The target is VapC ribonuclease aq_1901 from Aquifex aeolicus.

Target sequence: MKLLDTTVLLDFLSGEEEKVETIEQFFEELSQKGEKLFVPEEVIIELVYFLEHGYKWEREDIYEVVETILNDELFNVELKPFIREAIKLYSKRQGTFLDCLKSVKAKKMGIKEVVSFGRRFKKLGFKTVNPYEES

Starting nanobody, numbered sequentially along the chain: QVQLVQSGGGLVQAGGSLRLSCAASVRISRMFVMGWYRQAPGKQRELVADIYLLGGTKYADSGKGRFTISRDNAKNTVYLQMNRLKPEDTAVYYCHAKDFLNPKDEAWGQGTQVTVSS

Computed backbone of the complex, before any changes:
């Protein structure tokens, strides 16, 4: 099993002919051997960020691509259930992908309060504790 | 500029099948999504099916289980196989594509009429 880095995944998604053909052949060879690629959560975080802010993709399209990666047998994605829930919340515009992922992790731990300055976590179901409000 | 040229369509009896084709002027491997919308008279254009760069598919409920979207990168073409057609499927069908690098510059085909007689 090999680690998949974000730059290789972005090159594959970019559609540049020589890069895509080379990467496709490499992925096909791995699939034929039954070998998987490990995809850390950091790669998914970076992917979502670059698609949204670098390439200006709509959230619905980002959701569908991430779901495709999660469902593909080639990819062994770290924390898959958490990422699947987080990308769904993100597609519903409940927050940034990173805030949605923080929220999913915190809720799994039974955490109900967030130390934050703003309202961004209210939509995600947290009570906000602002350090500047009590002193 | 991406050009999308559609073929297929026409008149078919209820229960019949049609295959729609959409050929691109550039490599479809650059399209992170391609697919089909349809528009019946007096109605809004609605999604029929999309296929994403990695092979993921999305189908509207109206065609789920009857319609199959596929792509052939070597021919720069996306296909919509429509089976068990109903009169309610009568519409103009438009293919569309979004380029990875310019997703806001969505391209549309010219449209093809599908008419399903009872």
């Amino acid at each position: 099993m090999k680690l998949l880095d974000t730059t290789v995944l972005l090159d594959f998604l970019s559609g540049e002919e020589e890069k895509v053909e080379t990467i496709e052949q490499f992925f096909e060879e791995l699939s034929q051997k039954g070998e998987k690629l490990f995809v850390p959560e950091e790669v998914i975080i970076e992917l979502v960020y670059f698609l949204e802010h670098g390439y200006k993709w709509e959230r619905e399209d980002i959701y569908e691509v991430v779901e495709t990666i999660l469902n593909d047998e080639l990819f062994n994605v770290e924390l898959k259930p958490f990422i699947r829930e987080a990308i769904k919340l993100y597609s519903k515009r409940q927050g940034t992908f990173l805030d949605c992922l923080k929220s999913v992790k915190a809720k799994k731990m039974g955490i109900k309060e967030v130390v934050s300055f703003g309202r961004r976590f209210k939509k995600l179901g947290f009570k906000t504790v602002n350090p500047y409000e009590e002193s | 500029q991406v050009q999308l040229v559609q073929s297929g369509g026409g008149l078919v009896q209820a229960g019949g099948s049609l295959r729609l084709s959409c050929a691109a002027s550039v490599r479809i491997s650059r399209m992170f999504v391609m697919g089909w919308y349809r528009q019946a008279p007096g109605k809004q254009r609605e999604l029929v099916a999309d296929i994403y760069l990695l092979g993921g598919t999305k189908y509207a409920d109206s065609g789920k289980g009857r319609f199959t979207i596929s792509r052939d990168n070597a021919k720069n073409t996306v296909y919509l196989q429509m089976n068990r057609l109903k009169p309610e499927d009568t519409a103009v069908y438009y293919c569309h594509a979004k380029d990875f690098l310019n997703p806001k510059d969505e391209a549309w085909g010219q449209g093809t009429q599908v008419t399903v007689s009872s």

All structures and binding outcomes here are computed predictions, not measurements.

Design 1 edits the starting binder with F32L in CDR1 and L53F in CDR2. Its predicted grip on the target loosens greatly. In the starting design, which remains the incumbent, Phe32 rests against target Trp57 and Asp61, and Leu53 against target Leu13. The edits remove one aromatic ring and add another, but the variant has no reliable placement on the target, so we cannot tell which does the harm.

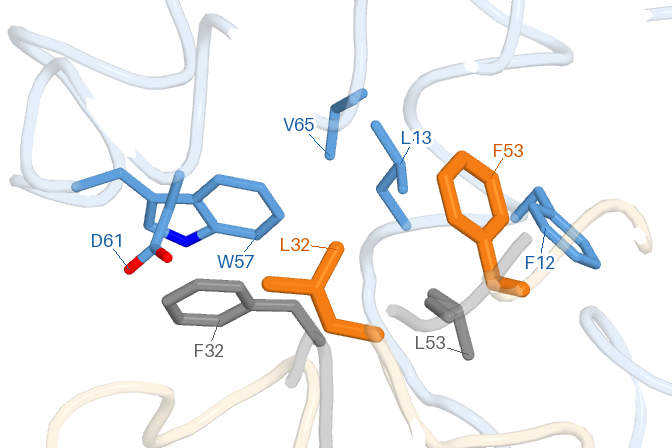
F32L and L53F near target Phe12, Leu13, Trp57, Asp61 and Val65, with old side chains gray, new ones orange and target residues blue. Here and below, any dashes link polar atoms that lie close in one sampled model; the text follows the consensus of the predictions, so the two can differ.

Design 2 combines R27S, G56H and P103L, and the binder is predicted to end up binding far worse. In the incumbent, Arg27 forms a salt bridge with target Glu17, Gly56 grazes target Thr68, and Pro103 in CDR3 lies against target Tyr55 and Trp57. Serine cannot supply the charge, and leucine lacks proline's backbone restraint. Either could matter, though the new contacts are uncertain.

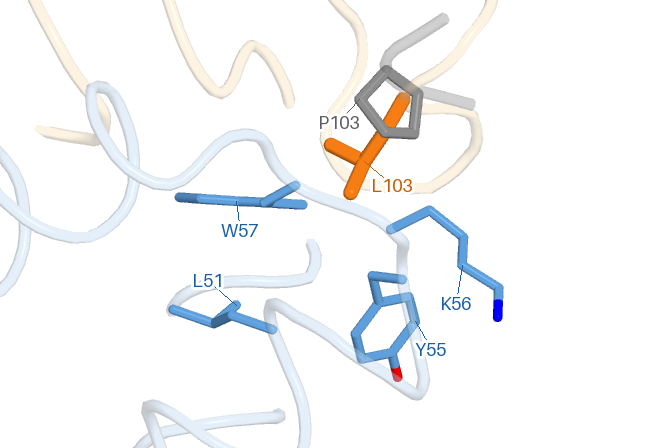
P103L overlaid on the incumbent's pose, beside target Leu51, Tyr55, Lys56 and Trp57.

Design 3, with Y52F and D99N, has a much lower predicted affinity than the incumbent. The binder's Tyr52 sits against target Asp61 and Glu64 and hydrogen bonds to Asp61, while its Asp99 has no lasting contact. Phenylalanine lacks the hydroxyl for that bond, a plausible cost in this pose, but the two edits are not separated.

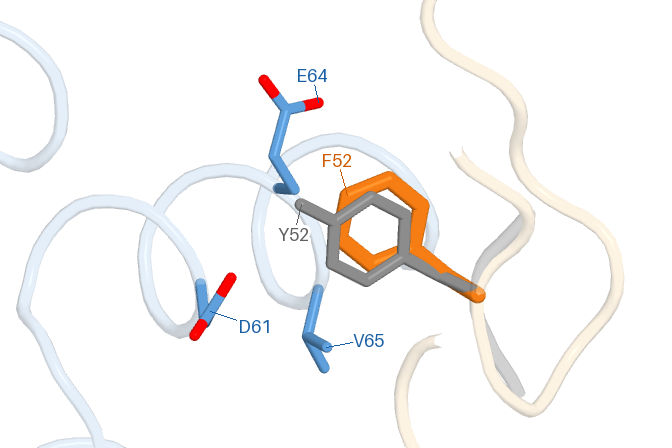
Y52F overlaid on the incumbent's pose, beside target Asp61, Glu64 and Val65.

Design 4 makes F32L, L53F and G56N, and its modelled grip is far looser. This is design 1 with a small polar side chain added where the binder's Gly56 brushes target Thr68. Again no dependable pose emerges, so asparagine does not rescue the pair.

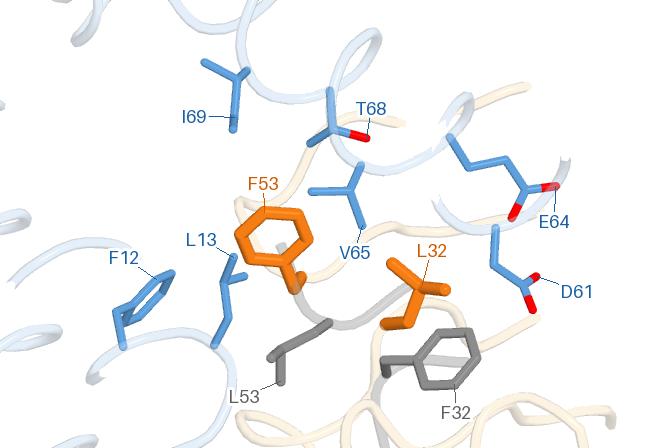
L53F and F32L near target Phe12, Leu13, Asp61, Glu64, Val65, Thr68 and Ile69.

Design 5 pairs Y52F with L53F, and the binder is expected to bind much more weakly. Neighbouring CDR2 positions change together, one losing the hydroxyl that bonds to target Asp61 and the other growing bulkier beside target Leu13. Perhaps the loop cannot accommodate both as it currently sits, but the model settles on no arrangement that would show this.

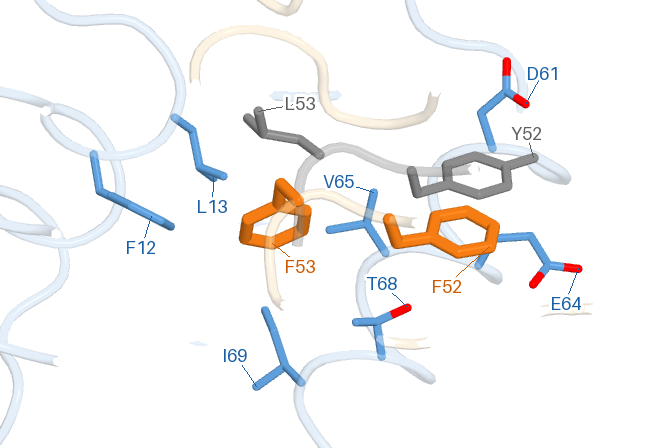
L53F and Y52F near target Phe12, Leu13, Asp61, Glu64, Val65 and Thr68.

For design 6, R30L with Y52F, computed affinity is far below the incumbent's. The binder's Arg30 leans on target Gly15, and leucine is shorter and uncharged. Its new position is unresolved. Every design so far that removes the Tyr52 hydroxyl has fared badly, which suggests that the starting pose relies on the bond to target Asp61.

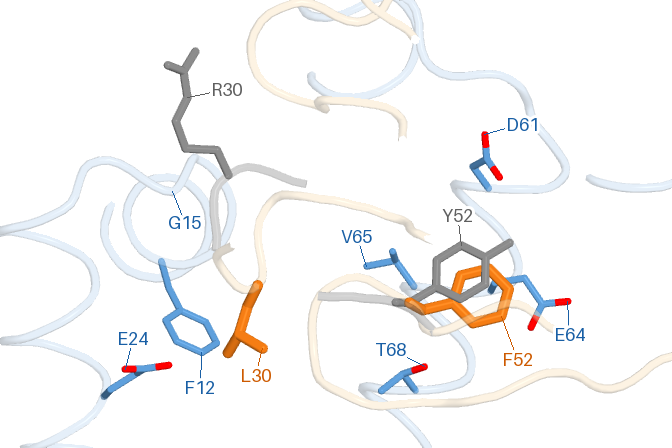
Y52F and R30L overlaid on the incumbent's pose, with target Phe12, Gly15, Glu24, Asp61 and Glu64.

Design 7 carries F32Y and P103S, and its predicted hold on the target loosens. The binder's Phe32 and Pro103 both touch target Trp57, and both edits bring in a hydroxyl. A more polar surface may suit that large aromatic side chain less well, although no trustworthy pose supports the inference.

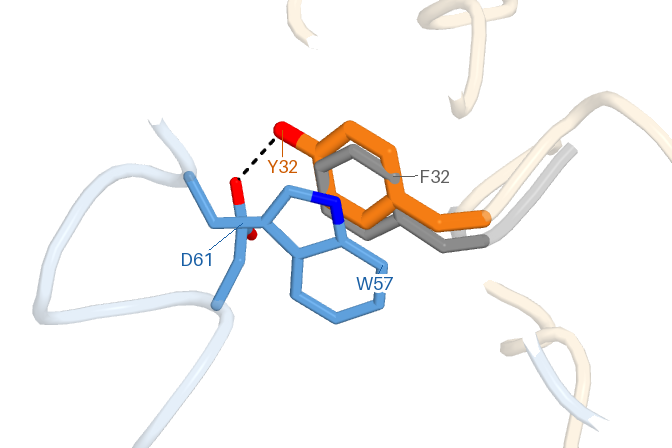
F32Y beside target Trp57 and Asp61.

With R30Y, Y52R and G56I, design 8 is predicted to bind far worse. Arginine at binder position 52 might seem a natural partner for target Asp61 and Glu64, but it gives up the ring that lies against them. Bulky side chains also arrive at positions that face target Gly15 and Thr68. No convincing complex forms, and the starting design is still the incumbent.

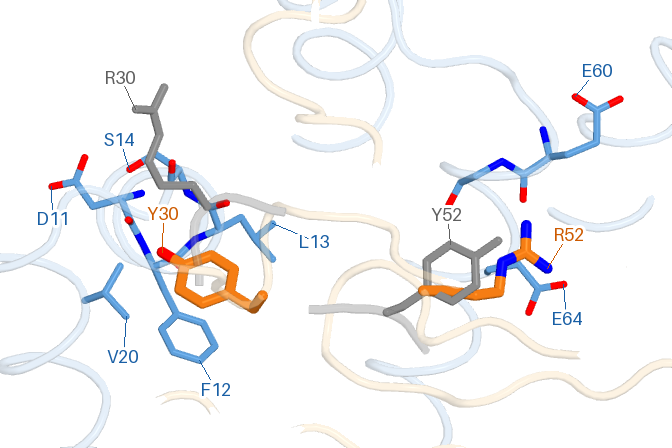
Y52R and R30Y overlaid on the incumbent's pose, with target Phe12, Leu13, Val20, Glu60, Asp61 and Glu64.

Design 9 brings together R30L, L53F and G56R, and its predicted affinity is higher than the incumbent's. The binder shifts on the target. Its Leu30 meets target Glu17 and Val20, where arginine touched Gly15. Its Phe53 keeps the contact with target Leu13 and extends across Phe12, Val65 and Thr68, a largely nonpolar patch suited to a broad ring. Its Arg56, in place of a glycine that hardly reached the target, forms a salt bridge with target Glu64 and runs along Glu67, Thr68 and Asn71.

The shift affects unedited binder residues too. Phe32 gains target Val65, Leu54 exchanges target Leu13 for Phe75, and Tyr52 loses target Asp61, hydrogen bond included. R30L and L53F have both appeared in weaker designs, so their value probably depends on context. Arg56 may anchor the new pose, but it is not tested alone. All three edits carry forward in the new incumbent.

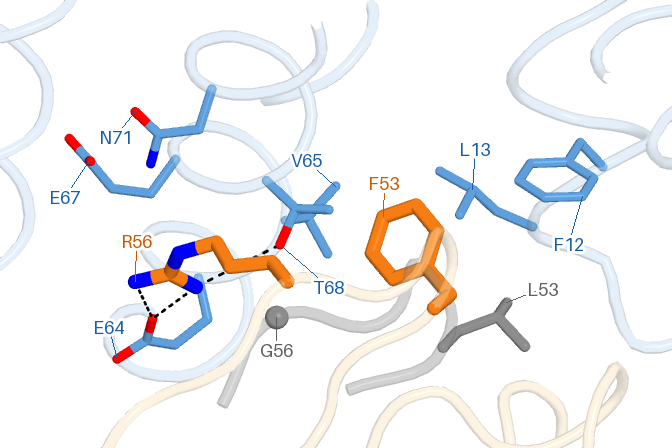
L53F and G56R among target Phe12, Leu13, Glu64, Val65, Glu67, Thr68 and Asn71.

Design 10 applies F32Y, F53G and R56S, and the computed grip slackens sharply. Glycine removes the ring covering target Phe12, Leu13 and Val65, while serine cannot form a salt bridge with target Glu64. Tyrosine adds a hydroxyl near target Trp57 and Val65. The variant has no well-defined pose, plausibly because so much of the CDR2 contact surface is gone.

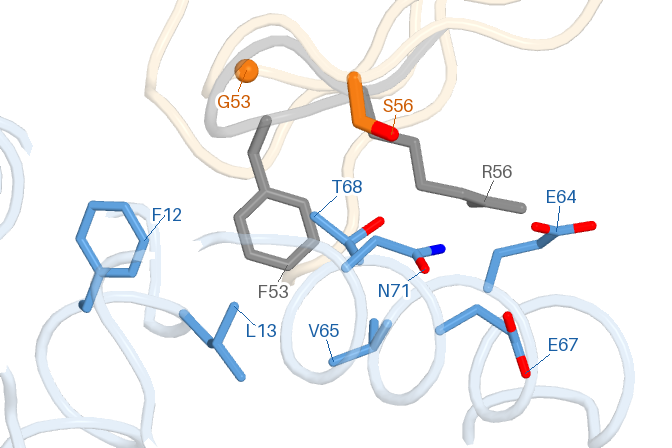
R56S and F53G overlaid on the incumbent's pose, with target Phe12, Leu13, Glu64, Val65, Thr68 and Asn71.

As for design 11, F32M with L101P, the binder is expected to bind far worse. The incumbent's Phe32 touches target Trp57, Asp61, Glu64 and Val65, whereas its Leu101 only skims target Ser14 and Gly15. Methionine is more flexible than a ring, and proline could distort CDR3 right beside the binder's Phe100. Without a credible pose, both explanations remain guesses.

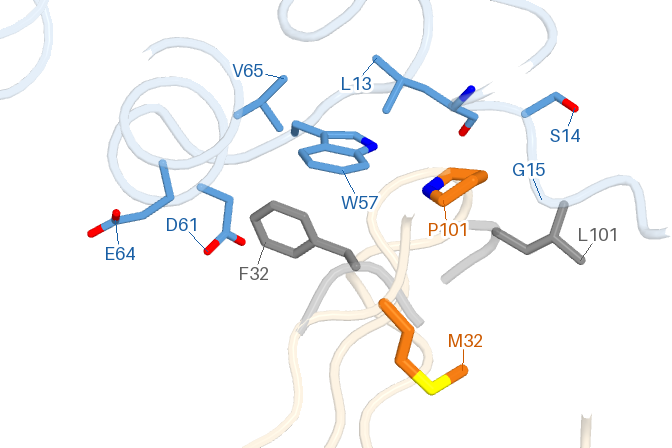
L101P and F32M overlaid on the incumbent's pose, with target Ser14, Gly15, Trp57, Asp61, Glu64 and Val65.

Design 12, with F32L, Y52F and E106R, is higher in predicted affinity than the incumbent. The binder's Leu32 keeps target Trp57 and Asp61 but no longer reaches Glu64 or Val65. Its Phe52 lies against target Glu64 just as tyrosine did, and position 106 makes no persistent contact before or after.

These contacts do not explain the gain. Replacing glutamate with arginine might help at long range against this acidic face, though that edit is not isolated. Notice that Y52F is now tolerated, probably because the shifted pose has already given up the hydrogen bond to target Asp61. This design becomes the incumbent, with all three edits.

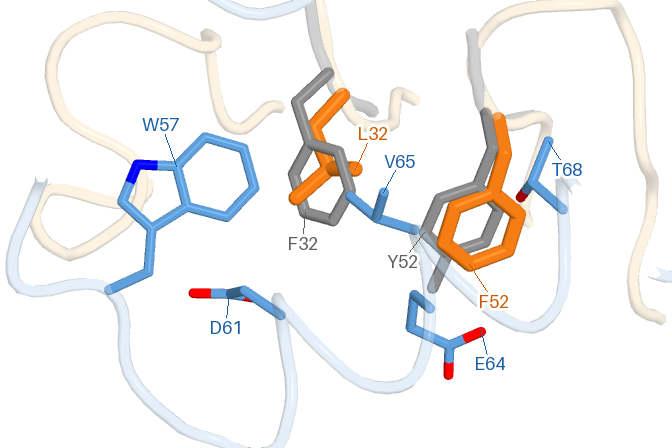
F32L and Y52F near target Trp57, Asp61, Glu64, Val65 and Thr68.

Design 13 introduces L32P, K98R and F100Y, and its modelled grip is much looser. In the incumbent, Lys98 forms a salt bridge with target Asp61, Phe100 contacts target Leu13 and Trp57, and Leu32 also meets Trp57. Arginine preserves the charge but changes its geometry, tyrosine brings a polar group to a nonpolar site, and proline constrains the CDR1 backbone. The variant's placement is too uncertain to distinguish these effects.

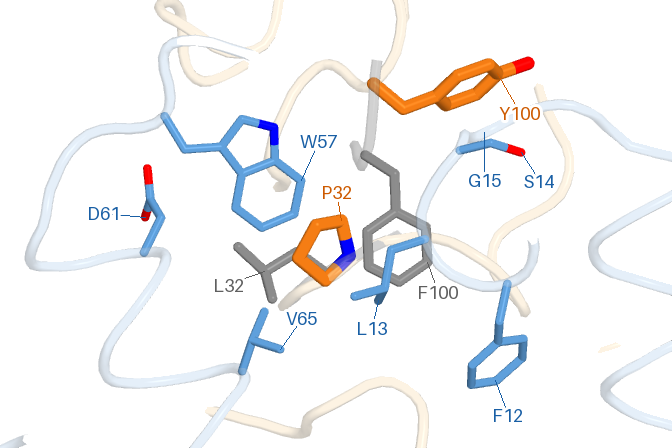
F100Y and L32P overlaid on the incumbent's pose, with target Phe12, Leu13, Trp57, Asp61 and Val65.

With F52P, K58H and F100E, design 14 is predicted to bind far more weakly. The binder's Phe52 rests on target Glu64 and its Lys58 pairs with that residue's charge. Proline removes the aromatic ring, and histidine is shorter than lysine and mostly neutral. Glutamate puts a negative charge where Phe100 meets target Leu13 and Trp57. Each looks chemically unfavorable, though no reliable complex shows how the cost is shared.

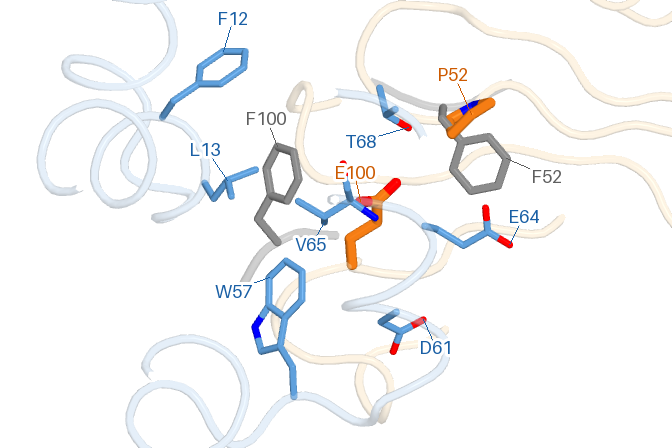
F100E and F52P overlaid on the incumbent's pose, with target Phe12, Leu13, Trp57, Asp61 and Glu64.

Design 15 makes M31L, F52W and R56S, and expected affinity falls far below the incumbent's. The binder's Met31 has no regular target partner, and tryptophan enlarges the ring beside target Glu64. The incumbent's Arg56 bridges to target Glu64 and also hydrogen bonds to Thr68. The new pose is undetermined, but R56S is shared with design 10, which makes the missing arginine a reasonable suspect.

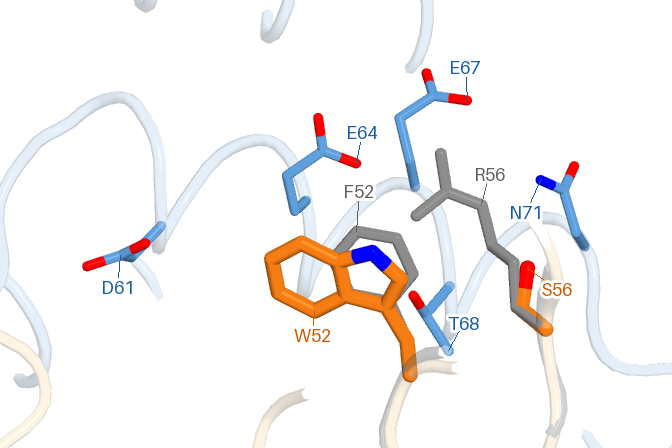
R56S and F52W near target Asp61, Glu64, Glu67, Thr68 and Asn71.

Design 16 changes CDR1 with R27K and S29Y, and the predicted grip neither tightens nor loosens appreciably. The binder's Arg27 forms salt bridges with target Glu17 and Glu21, whereas lysine only brushes Glu17. Its Ser29 lightly touches target Val20 and Glu24, whereas tyrosine settles against Val20 and Glu21 and hydrogen bonds to Glu21. The loss and the gain may cancel, and neither edit is kept.

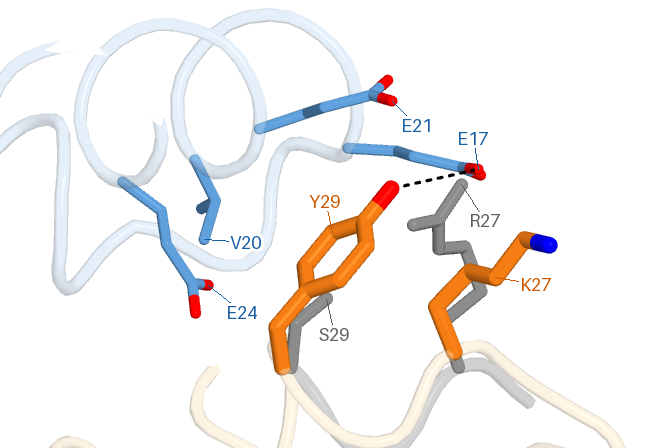
S29Y and R27K beside target Glu17, Val20, Glu21 and Glu24.

As for design 17, with L30R, R56G and P103S, the binder is modelled as binding far worse. The first two edits restore starting residues, removing the leucine against target Glu17 and Val20 and the arginine that engages target Glu64 and Thr68. The third replaces the proline against target Trp57. Phe53 remains, yet no clear pose results, which fits the idea that this ring needs support from other binder residues.

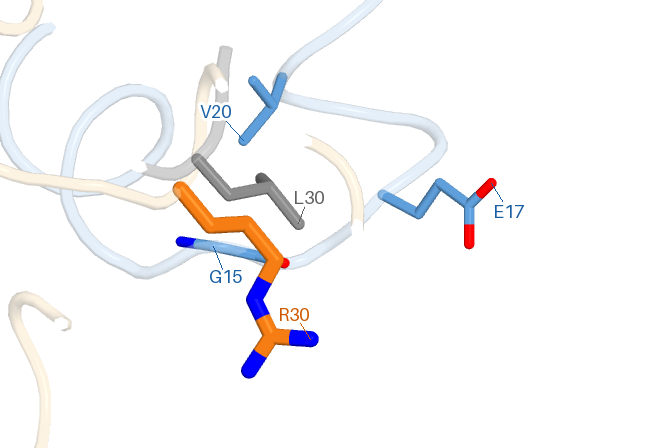
L30R beside target Gly15, Glu17 and Val20.

Design 18, with I28L and M31L, has a higher predicted affinity than the incumbent. Neither CDR1 position holds a steady contact with the target, before or after. Elsewhere, the binder's Arg27 gains a salt bridge with target Glu24, its Leu54 gains contact with target Asp72, and its Lys104 loses contact with target Glu58. The edits may act indirectly by adjusting the loop's shape. M31L also appears in design 15, so the other edits there are the likelier cause of that loss. Both leucines are kept.

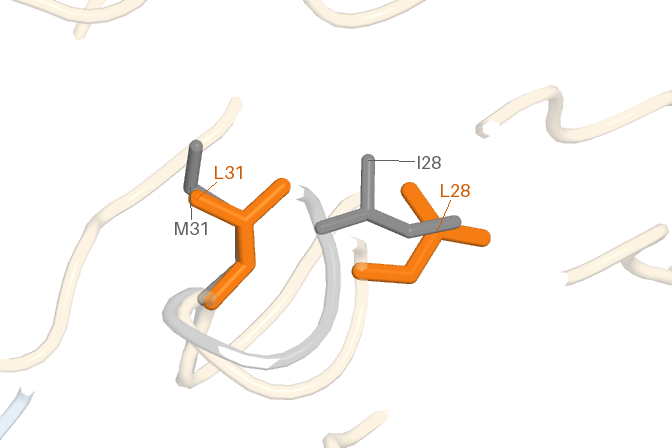
I28L and M31L, with no target residue close enough to be drawn.

Design 18 is the best overall, and is predicted to bind far better than the start, with a confidently modelled interface. It carries I28L, R30L, M31L, F32L, Y52F, L53F, G56R and E106R.

Final sequence: QVQLVQSGGGLVQAGGSLRLSCAASVRLSLLLVMGWYRQAPGKQRELVADIFFLGRTKYADSGKGRFTISRDNAKNTVYLQMNRLKPEDTAVYYCHAKDFLNPKDRAWGQGTQVTVSS

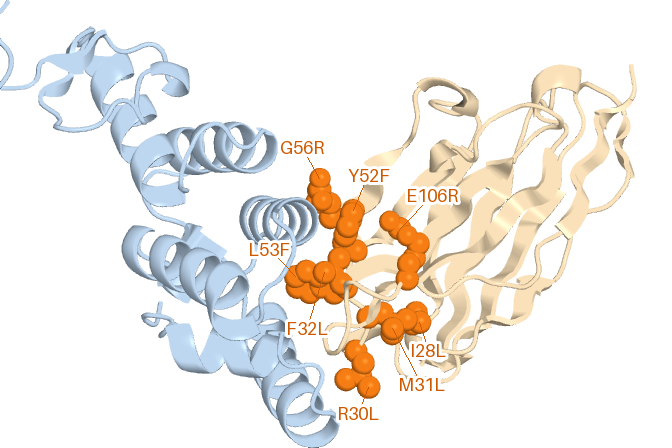
The whole final complex, with the target pale blue, the binder pale orange and side chains that differ from the start as orange spheres.

The predictions favor a binder that covers this target's nonpolar patches and meets the surrounding acidic residues with positive charge. In CDR2, that means Phe53 over target Phe12, Leu13, Val65 and Thr68, with Leu54 reaching toward target Phe75. Beside them, the binder's long, basic Arg56 and Lys58 pair with target Glu64, against which its Phe52 also rests.

Around target Trp57, the favored binder side chains are nonpolar: Leu32, Phe100 and Pro103. Nearby, the binder's Lys98 pairs with target Asp61, and its Lys104 hydrogen bonds to the backbone of target Lys56. In CDR1, the models favor Leu30 against target Val20, Arg27 facing target Glu21 and Glu24, and a hydrogen-bonding residue at position 29, with leucines at 28 and 31 possibly shaping the loop.

The predictions argue against losing the arginine at binder position 56, stripping the ring from 53, placing polar or charged groups at 100 or 103, and introducing proline at 32, 52 or 101. Each warning comes from combined edits, so none is established alone. They also favor judging an edit within its pose and sequence, since F32L, Y52F and L53F all appear both in much weaker designs and in the best one.